The target was the putative bacterial mRNA interferase YoeB.

Target sequence: MKYIIEFEAKAIEDLAKLKKSGNKALITKIERLLLEIAEHPTVGTGQVEALKGILSGYWSRRIDKFNRIIYTIEEEIVTVTIISAKGHYGDKW

Starting binder sequence: QNYYKFQVVYKQKNGEPYVRVYIDPESLSKVSILNILEKLSEVLKENYSKSPEDFKKALKKNGLDFKESEKNGNLIFDLIPKEEEEQ

Co-folded model of the target and the binder:
Amino acid sequence: MKYIIEFEAKAIEDLAKLKKSGNKALITKIERLLLEIAEHPTVGTGQVEALKGILSGYWSRRIDKFNRIIYTIEEEIVTVTIISAKGHYGDKW
Amino acid sequence: QNYYKFQVVYKQKNGEPYVRVYIDPESLSKVSILNILEKLSEVLKENYSKSPEDFKKALKKNGLDFKESEKNGNLIFDLIPKEEEEQ
Repeated sequence: MKYIIEFEAKAIEDLAKLKKSGNKALITKIERLLLEIAEHPTVGTGQVEALKGILSGYWSRRIDKFNRIIYTIEEEIVTVTIISAKGHYGDKW
Repeated sequence: QNYYKFQVVYKQKNGEPYVRVYIDPESLSKVSILNILEKLSEVLKENYSKSPEDFKKALKKNGLDFKESEKNGNLIFDLIPKEEEEQ
């Protein structure tokens, strides 16, 4: 089952900044991760992690050393919401 | 068939614009999502809280063509793909 991908404004901003870096490997990784998230949101590359504590209900995939995609999954409407894509979930987000 | 590559939903909450972007999974594999998000990021930087008309002008200014509709009081912009926006 394939999920619709929803983007919050923060995620759009983050992803646009990463795109502007011009790093082709980074861009390819992000596009691969988004495709994986749409096809199997809890399985794949990027050290898939269900976050805990106050971040319970959020998921993480690693883009690179500095950046992670943070997202939520709504199974009832078969939709994933991308929350952010820059920084670590331990940073202020 | 799959002419809706991106759907942008324009809302206002307390006078502030609120935008959600939806993409079908089939569209995700066919287009450069990051290129389109980069253009949308530019639209969002422009102060579009002024009006829906300003938001539409910003979409066009940034090379984003669309089909407009309305659902549940929200404006919906189905983005029309351009072949030259592939990476």

All structures and outcomes described here were predicted by computation and assessed at the binding interface, not measured.

## Variant 1: I23R and L37V

In the starting binder, the first parent, Ile23 formed a backbone hydrogen bond with target Ile5, and Leu37 lay against target Phe7, Ile12 and Leu15. Following I23R and L37V, the target was predicted to be bound about as well as by the parent, which was retained. Val37 reached only Ile12, while Arg23 exchanged the backbone bond for contact with target Met1 and a salt bridge to target Glu39. Gains and losses may have cancelled.

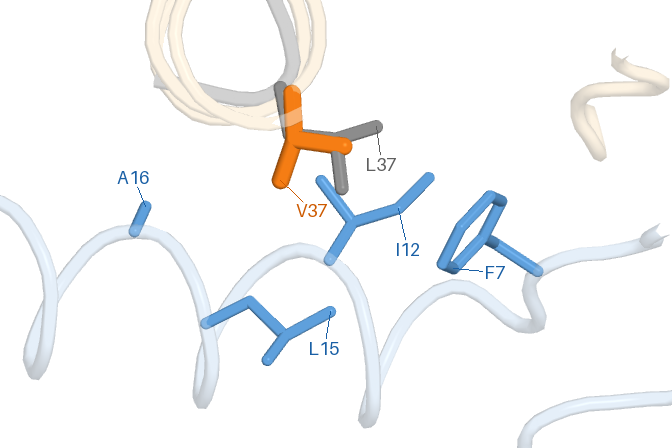
L37V beside target Phe7, Ile12 and Leu15, with the old side chain gray, the new one orange and target residues blue. In every panel, a dashed line is a polar contact in that particular model; the text follows the consensus of the predictions, so the two can differ.

## Variant 2: L28F and K45G

Binder Leu28, in the first helix, touched target Leu35, and binder Lys45 sat near the like-charged target Lys20. Given L28F and K45G, expected binding was essentially unaltered, and the parent stayed. Phe28 only grazed target Glu31 and Leu35, and Gly45 made no stable contact. Any relief of repulsion may have been offset by looser packing.

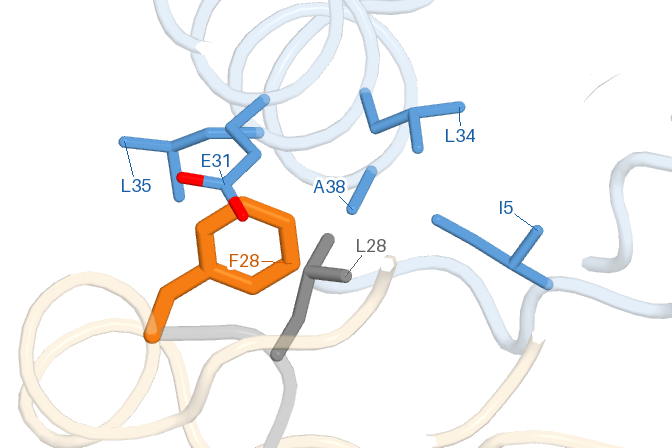
L28F with target Ile5, Glu31 and Leu35.

## Variant 3: D24S and L37I

Binder Asp24 lay in a loop without lasting target contact, whereas Leu37 covered the hydrophobic patch of target Phe7, Ile12 and Leu15. Modelling of D24S and L37I indicated similar binding, so neither was kept. Ser24 also stayed clear of the target, and Ile37 reached the same patch, as befits a conservative exchange.

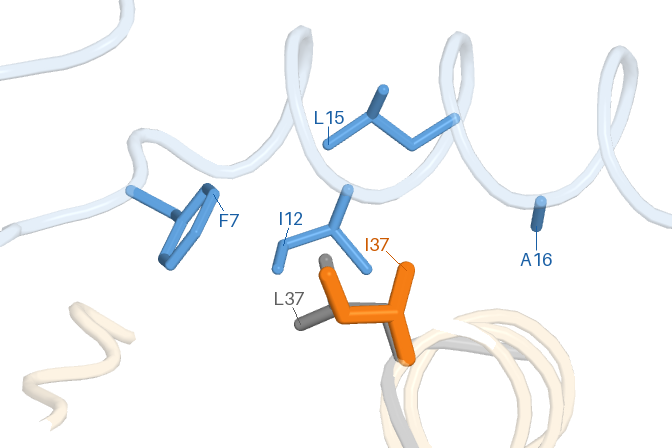
L37I with target Phe7, Ile12 and Leu15.

## Variant 4: Y22F and S41D

Tyr22, in the binder's second strand, rested on target Ile4 and Glu6 and hydrogen-bonded to the latter. Binder Ser41 brushed target Ile12, Glu13 and Ala16. Following Y22F and S41D, the binder was predicted to bind about as strongly as before, and the parent was unchanged. Phe22 kept the packing without the hydrogen bond, and Asp41 settled against Ala16. The hydroxyl thus appeared dispensable in this setting.

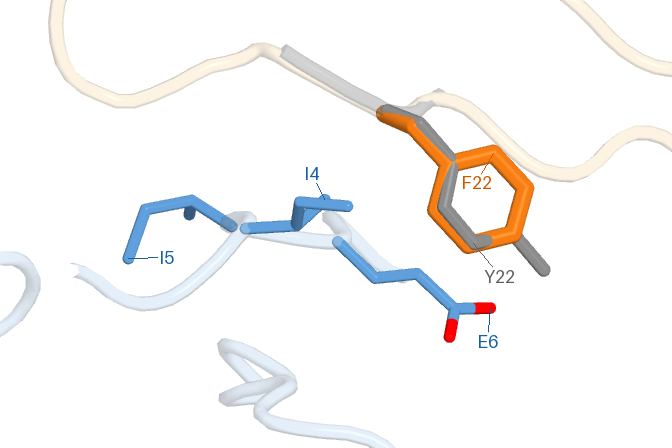
Y22F with target Ile4, Ile5 and Glu6.

## Variant 5: L37F and E42M

In the binder's second helix, Leu37 contacted the target's Phe7 patch and Glu42 formed a salt bridge with target Lys20. The predicted outcome of L37F and E42M was a gain of affinity, and this variant became the parent. Phe37 touched the same residues as leucine, while Met42 had no persistent contact. Binder Arg20 gained contact with target Glu8, as did binder Leu28 with target Ile5, and binder Lys45 no longer neighboured target Lys20. The larger aromatic side chain probably filled the patch more fully, although neither substitution was tested alone.

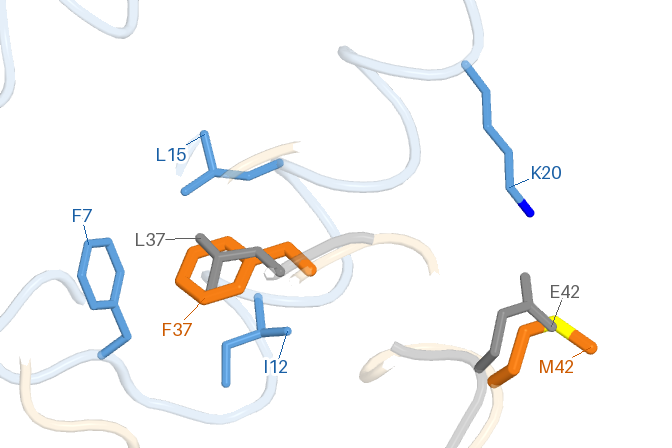
L37F and E42M with target Phe7, Ile12, Leu15 and Lys20.

## Variant 6: Y22E and L34D

Binder Tyr22 engaged target Ile4 and Glu6, and binder Leu34 nestled among target Leu15, Lys19, Ile27 and Ile30. Y22E and L34D made the modelled binder bind far worse and were dropped. Glu22 placed a negative charge beside Glu6. Asp34 formed a salt bridge with Lys19 but lost the hydrophobic contacts and approached target Glu31. Binder Arg20 also lost its salt bridge to target Glu8. Repulsion and lost packing likely outweighed the new ion pair.

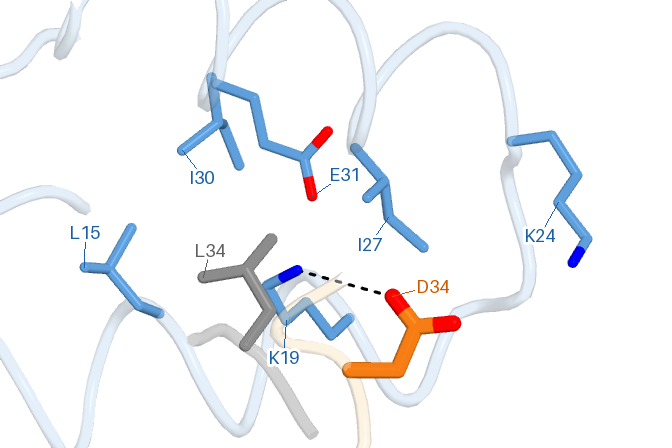
L34D with target Leu15, Lys19, Ile27, Ile30 and Glu31.

## Variant 7: L40A and L44K

Binder Leu40 lightly touched target Ile12, and binder Leu44 lay against target Ala9 and Ile12. Following L40A and L44K, the target was predicted to be bound far worse than by the parent, which was kept. The complex could not be placed reliably, so new contacts were unknown. Shrinking one leucine and charging the other may have stripped the nonpolar cover from Ile12 or disturbed the binder's fold.

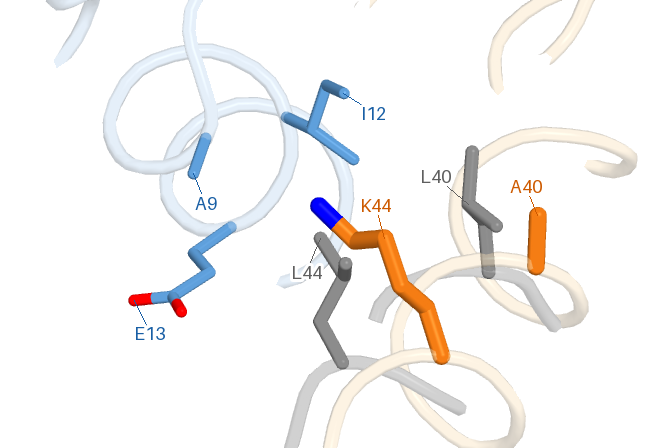
L44K and L40A with target Ala9, Ile12 and Glu13.

## Variant 8: I23L and E26L

Binder Ile23 bonded to the backbone of target Ile5 and touched target Phe7, while binder Glu26 formed a salt bridge with target Lys2. Given I23L and E26L, expected binding was diminished, and the variant was set aside. Leu23 kept those interactions and added packing against Ile5, but binder Leu28 lost its own contact there, and Leu26 did not engage the target. The missing salt bridge and the displacement of Leu28 were both plausible causes.

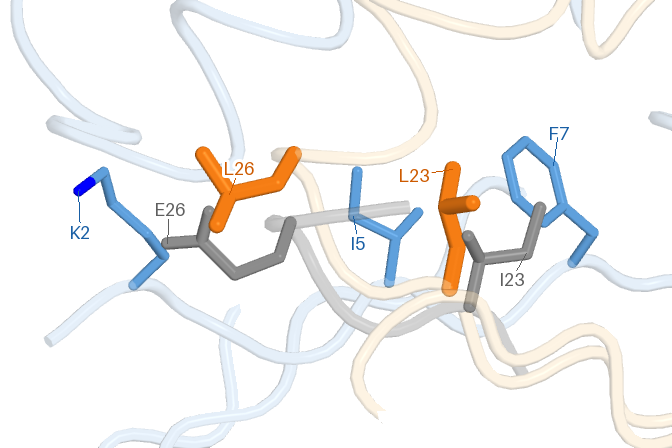
I23L and E26L with target Lys2, Ile5 and Phe7.

## Variant 9: N35Q and F37T

Binder Asn35 hydrogen-bonded to target Lys19, and binder Phe37 spanned target Phe7, Ile12 and Leu15. Modelling of N35Q and F37T indicated impaired binding, so the parent stood. Gln35 only skimmed Lys19, and Thr37 reached Leu15 alone. Binder Ile33 gained contact with Phe7, but apparently did not make up for a small, polar residue on the patch and the lost hydrogen bond.

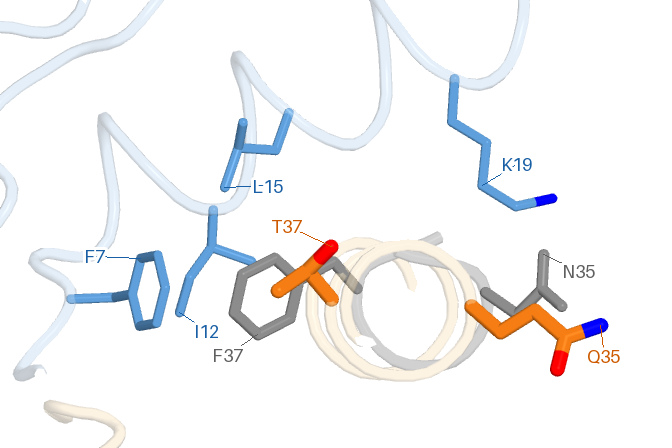
F37T and N35Q with target Phe7, Ile12, Leu15 and Lys19.

## Variant 10: V21A and N74V

Binder Val21 bonded to the backbone of target Phe7 and touched both Phe7 and Ile12. Asn74, in the binder's fourth strand, had no regular target contact. Following V21A and N74V, the binder was predicted to bind more strongly, and both substitutions were carried forward. Ala21 preserved valine's interactions, and Val74 remained off the interface. The contacts did not explain the gain, though alanine may have eased crowding or valine stabilized its strand.

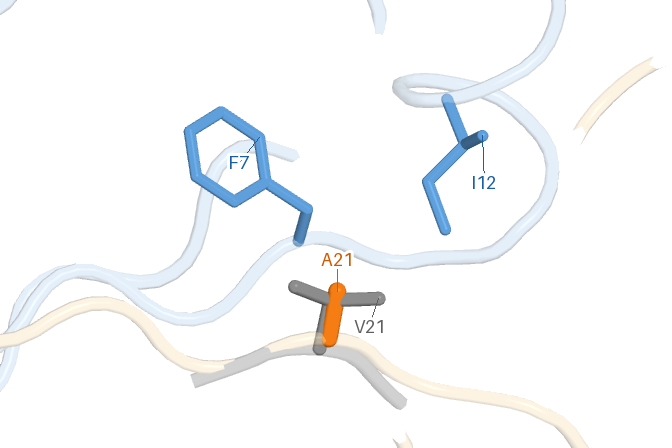
V21A with target Phe7 and Ile12.

## Variant 11: R20L and I23E

Binder Arg20 formed salt bridges with target Glu6 and Glu8, and binder Ile23 paired with the backbone of target Ile5. The predicted outcome of R20L and I23E was a large loss of affinity, and both were discarded. Leu20 lay against target Ile4 and Glu6, and Glu23 formed a salt bridge with target Lys2. The binder shifted, with its Val19 replacing Ala21 as the backbone partner of target Phe7. The original charge pairs may have helped hold the strands in register.

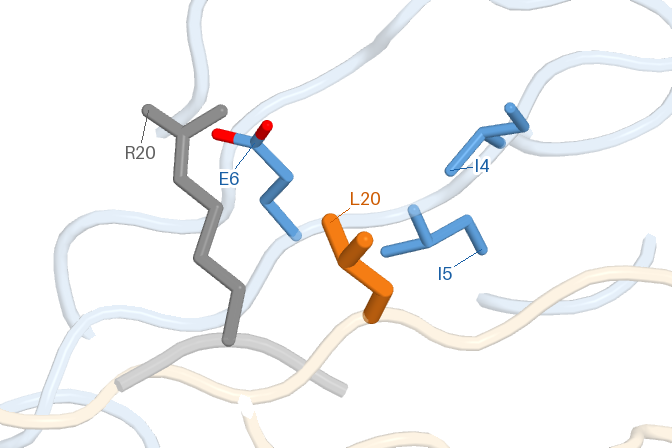
R20L with target Ile4, Ile5 and Glu6, the old binder laid onto the new pose.

## Variant 12: Y22L and L34K

Binder Tyr22 hydrogen-bonded to target Glu6, and binder Leu34 contacted target Leu15, Lys19, Ile27 and Ile30. Y22L and L34K made the modelled binder bind much worse, leaving the parent in place. Leu22 touched target Ile4 and Glu6 without a hydrogen bond. Lys34 formed a salt bridge with target Glu31 but kept only Lys19 of its former neighbours. Together with variant 6, this suggested that the site disfavored either charge, although position 22 changed both times.

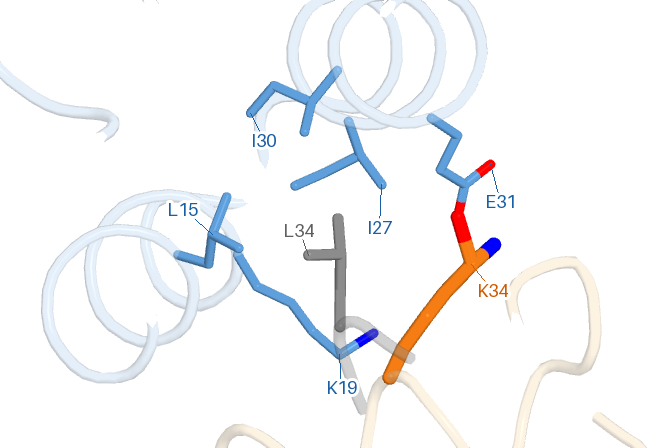
L34K with target Leu15, Lys19, Ile27, Ile30 and Glu31.

## Variant 13: L28A and L44W

Binder Leu28 lay against target Ile5 and Leu35, and binder Leu44 against target Ile12. Following L28A and L44W, the target was predicted to be bound far worse than by the parent, and neither was adopted. Ala28 lost its contacts, while Trp44 touched target Ala9 and Ile12. The strand pairing slipped as in variant 11, and binder Arg20 lost target Glu8. Removing a hydrophobic anchor at one end and adding bulk at the other may have forced the shift.

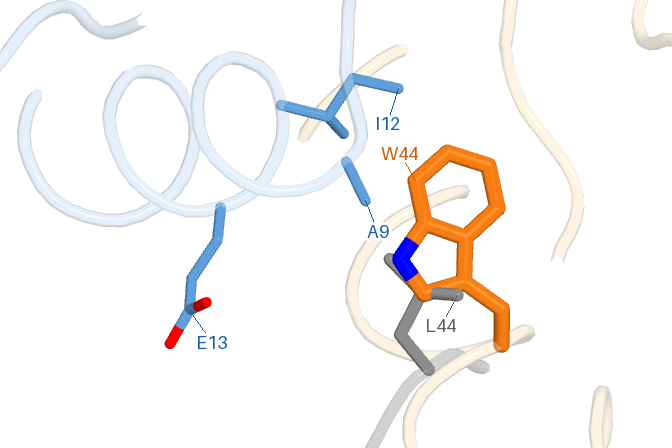
L44W with target Ala9, Ile12 and Glu13.

## Variant 14: Y18E and L34M

Binder Tyr18, in the second strand, had no sustained target contact, while Leu34 occupied the site lined by target Leu15, Lys19, Ile27 and Ile30. Given Y18E and L34M, expected binding was improved, and this variant became the parent. Glu18 stayed off the target, and Met34 kept leucine's partners. The contacts alone did not account for the gain, but flexible, nonpolar methionine may have fitted more closely.

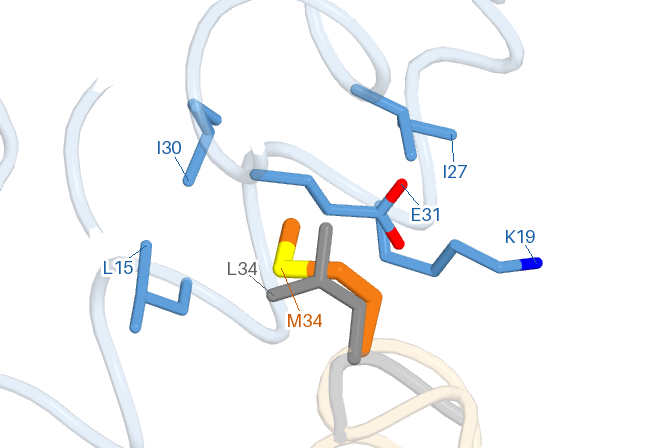
L34M with target Leu15, Lys19, Ile27 and Ile30.

## Variant 15: Y22F and I23L

Binder Tyr22 hydrogen-bonded to target Glu6, and binder Ile23 to the backbone of target Ile5. Modelling of Y22F and I23L indicated severely impaired binding, so the parent was retained. Phe22 lost its hydrogen bond, while Leu23 kept the backbone bond and pressed against target Ile5 and Phe7. As in variant 8, binder Leu28 lost contact with Ile5. Since Y22F was tolerated in variant 4, Leu23 was the likelier cause, though the hydroxyl may have mattered more in this parent.

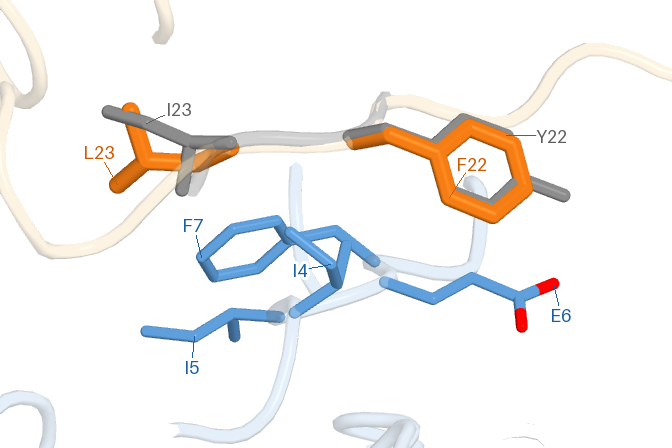
Y22F and I23L with target Ile4, Ile5, Glu6 and Phe7.

## Variant 16: D24A and E26H

Binder Asp24 grazed target Ile4, and binder Glu26 formed a salt bridge with target Lys2. Following D24A and E26H, the binder was predicted to bind more weakly, and the variant was dropped. Neither new residue held a target contact. Because position 24 had tolerated serine and variant 8 had also removed Glu26, the lost salt bridge was the more probable cause.

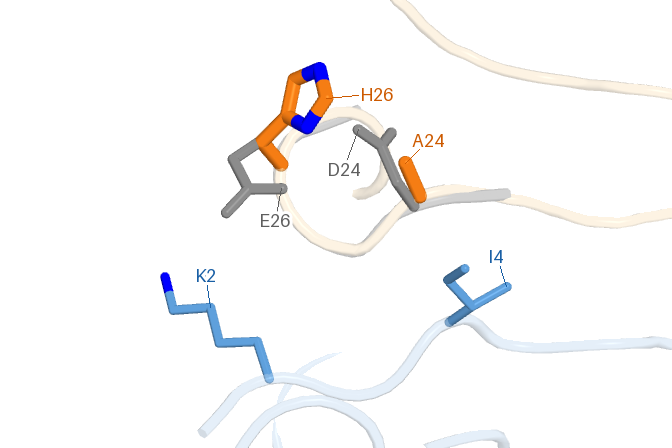
E26H and D24A with target Lys2 and Ile4.

## What the predictions favored

The best design was variant 14, carrying Y18E, V21A, L34M, L37F, E42M and N74V. It was predicted to bind far better than the starting binder, with a confidently modelled interface.

Final binder sequence: QNYYKFQVVYKQKNGEPEVRAYIDPESLSKVSIMNIFEKLSMVLKENYSKSPEDFKKALKKNGLDFKESEKNGVLIFDLIPKEEEEQ

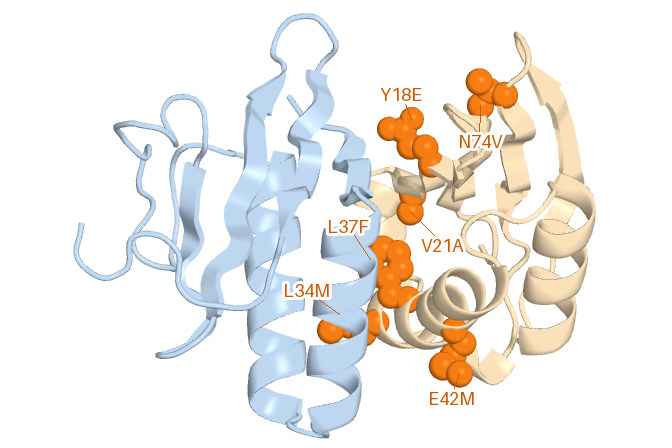
The final complex, with the target pale blue, the binder pale orange and side chains that differ from the start as orange spheres.

The predictions favored a binder strand paired through Ala21 and Ile23 with the backbone of target Phe7 and Ile5, with Tyr22 bonded to target Glu6. Complementary charges flanked this pairing: binder Arg20 met target Glu6 and Glu8, and binder Glu26 met target Lys2.

On the helices, they favored nonpolar side chains: phenylalanine at binder position 37 over target Phe7, Ile12 and Leu15, methionine at 34 among target Leu15, Ile27 and Ile30, leucine at 28 against target Ile5 and Leu35, and leucines at 40 and 44 over target Ile12. Binder Asn35 and Glu38 supplied polar partners for target Lys19.

They disfavored charge at binder positions 34 and 44, acid at 22, leucine at 23, threonine at 37, and removal of Arg20 or Glu26. Because every variant paired its substitutions, these individual preferences remained inferences.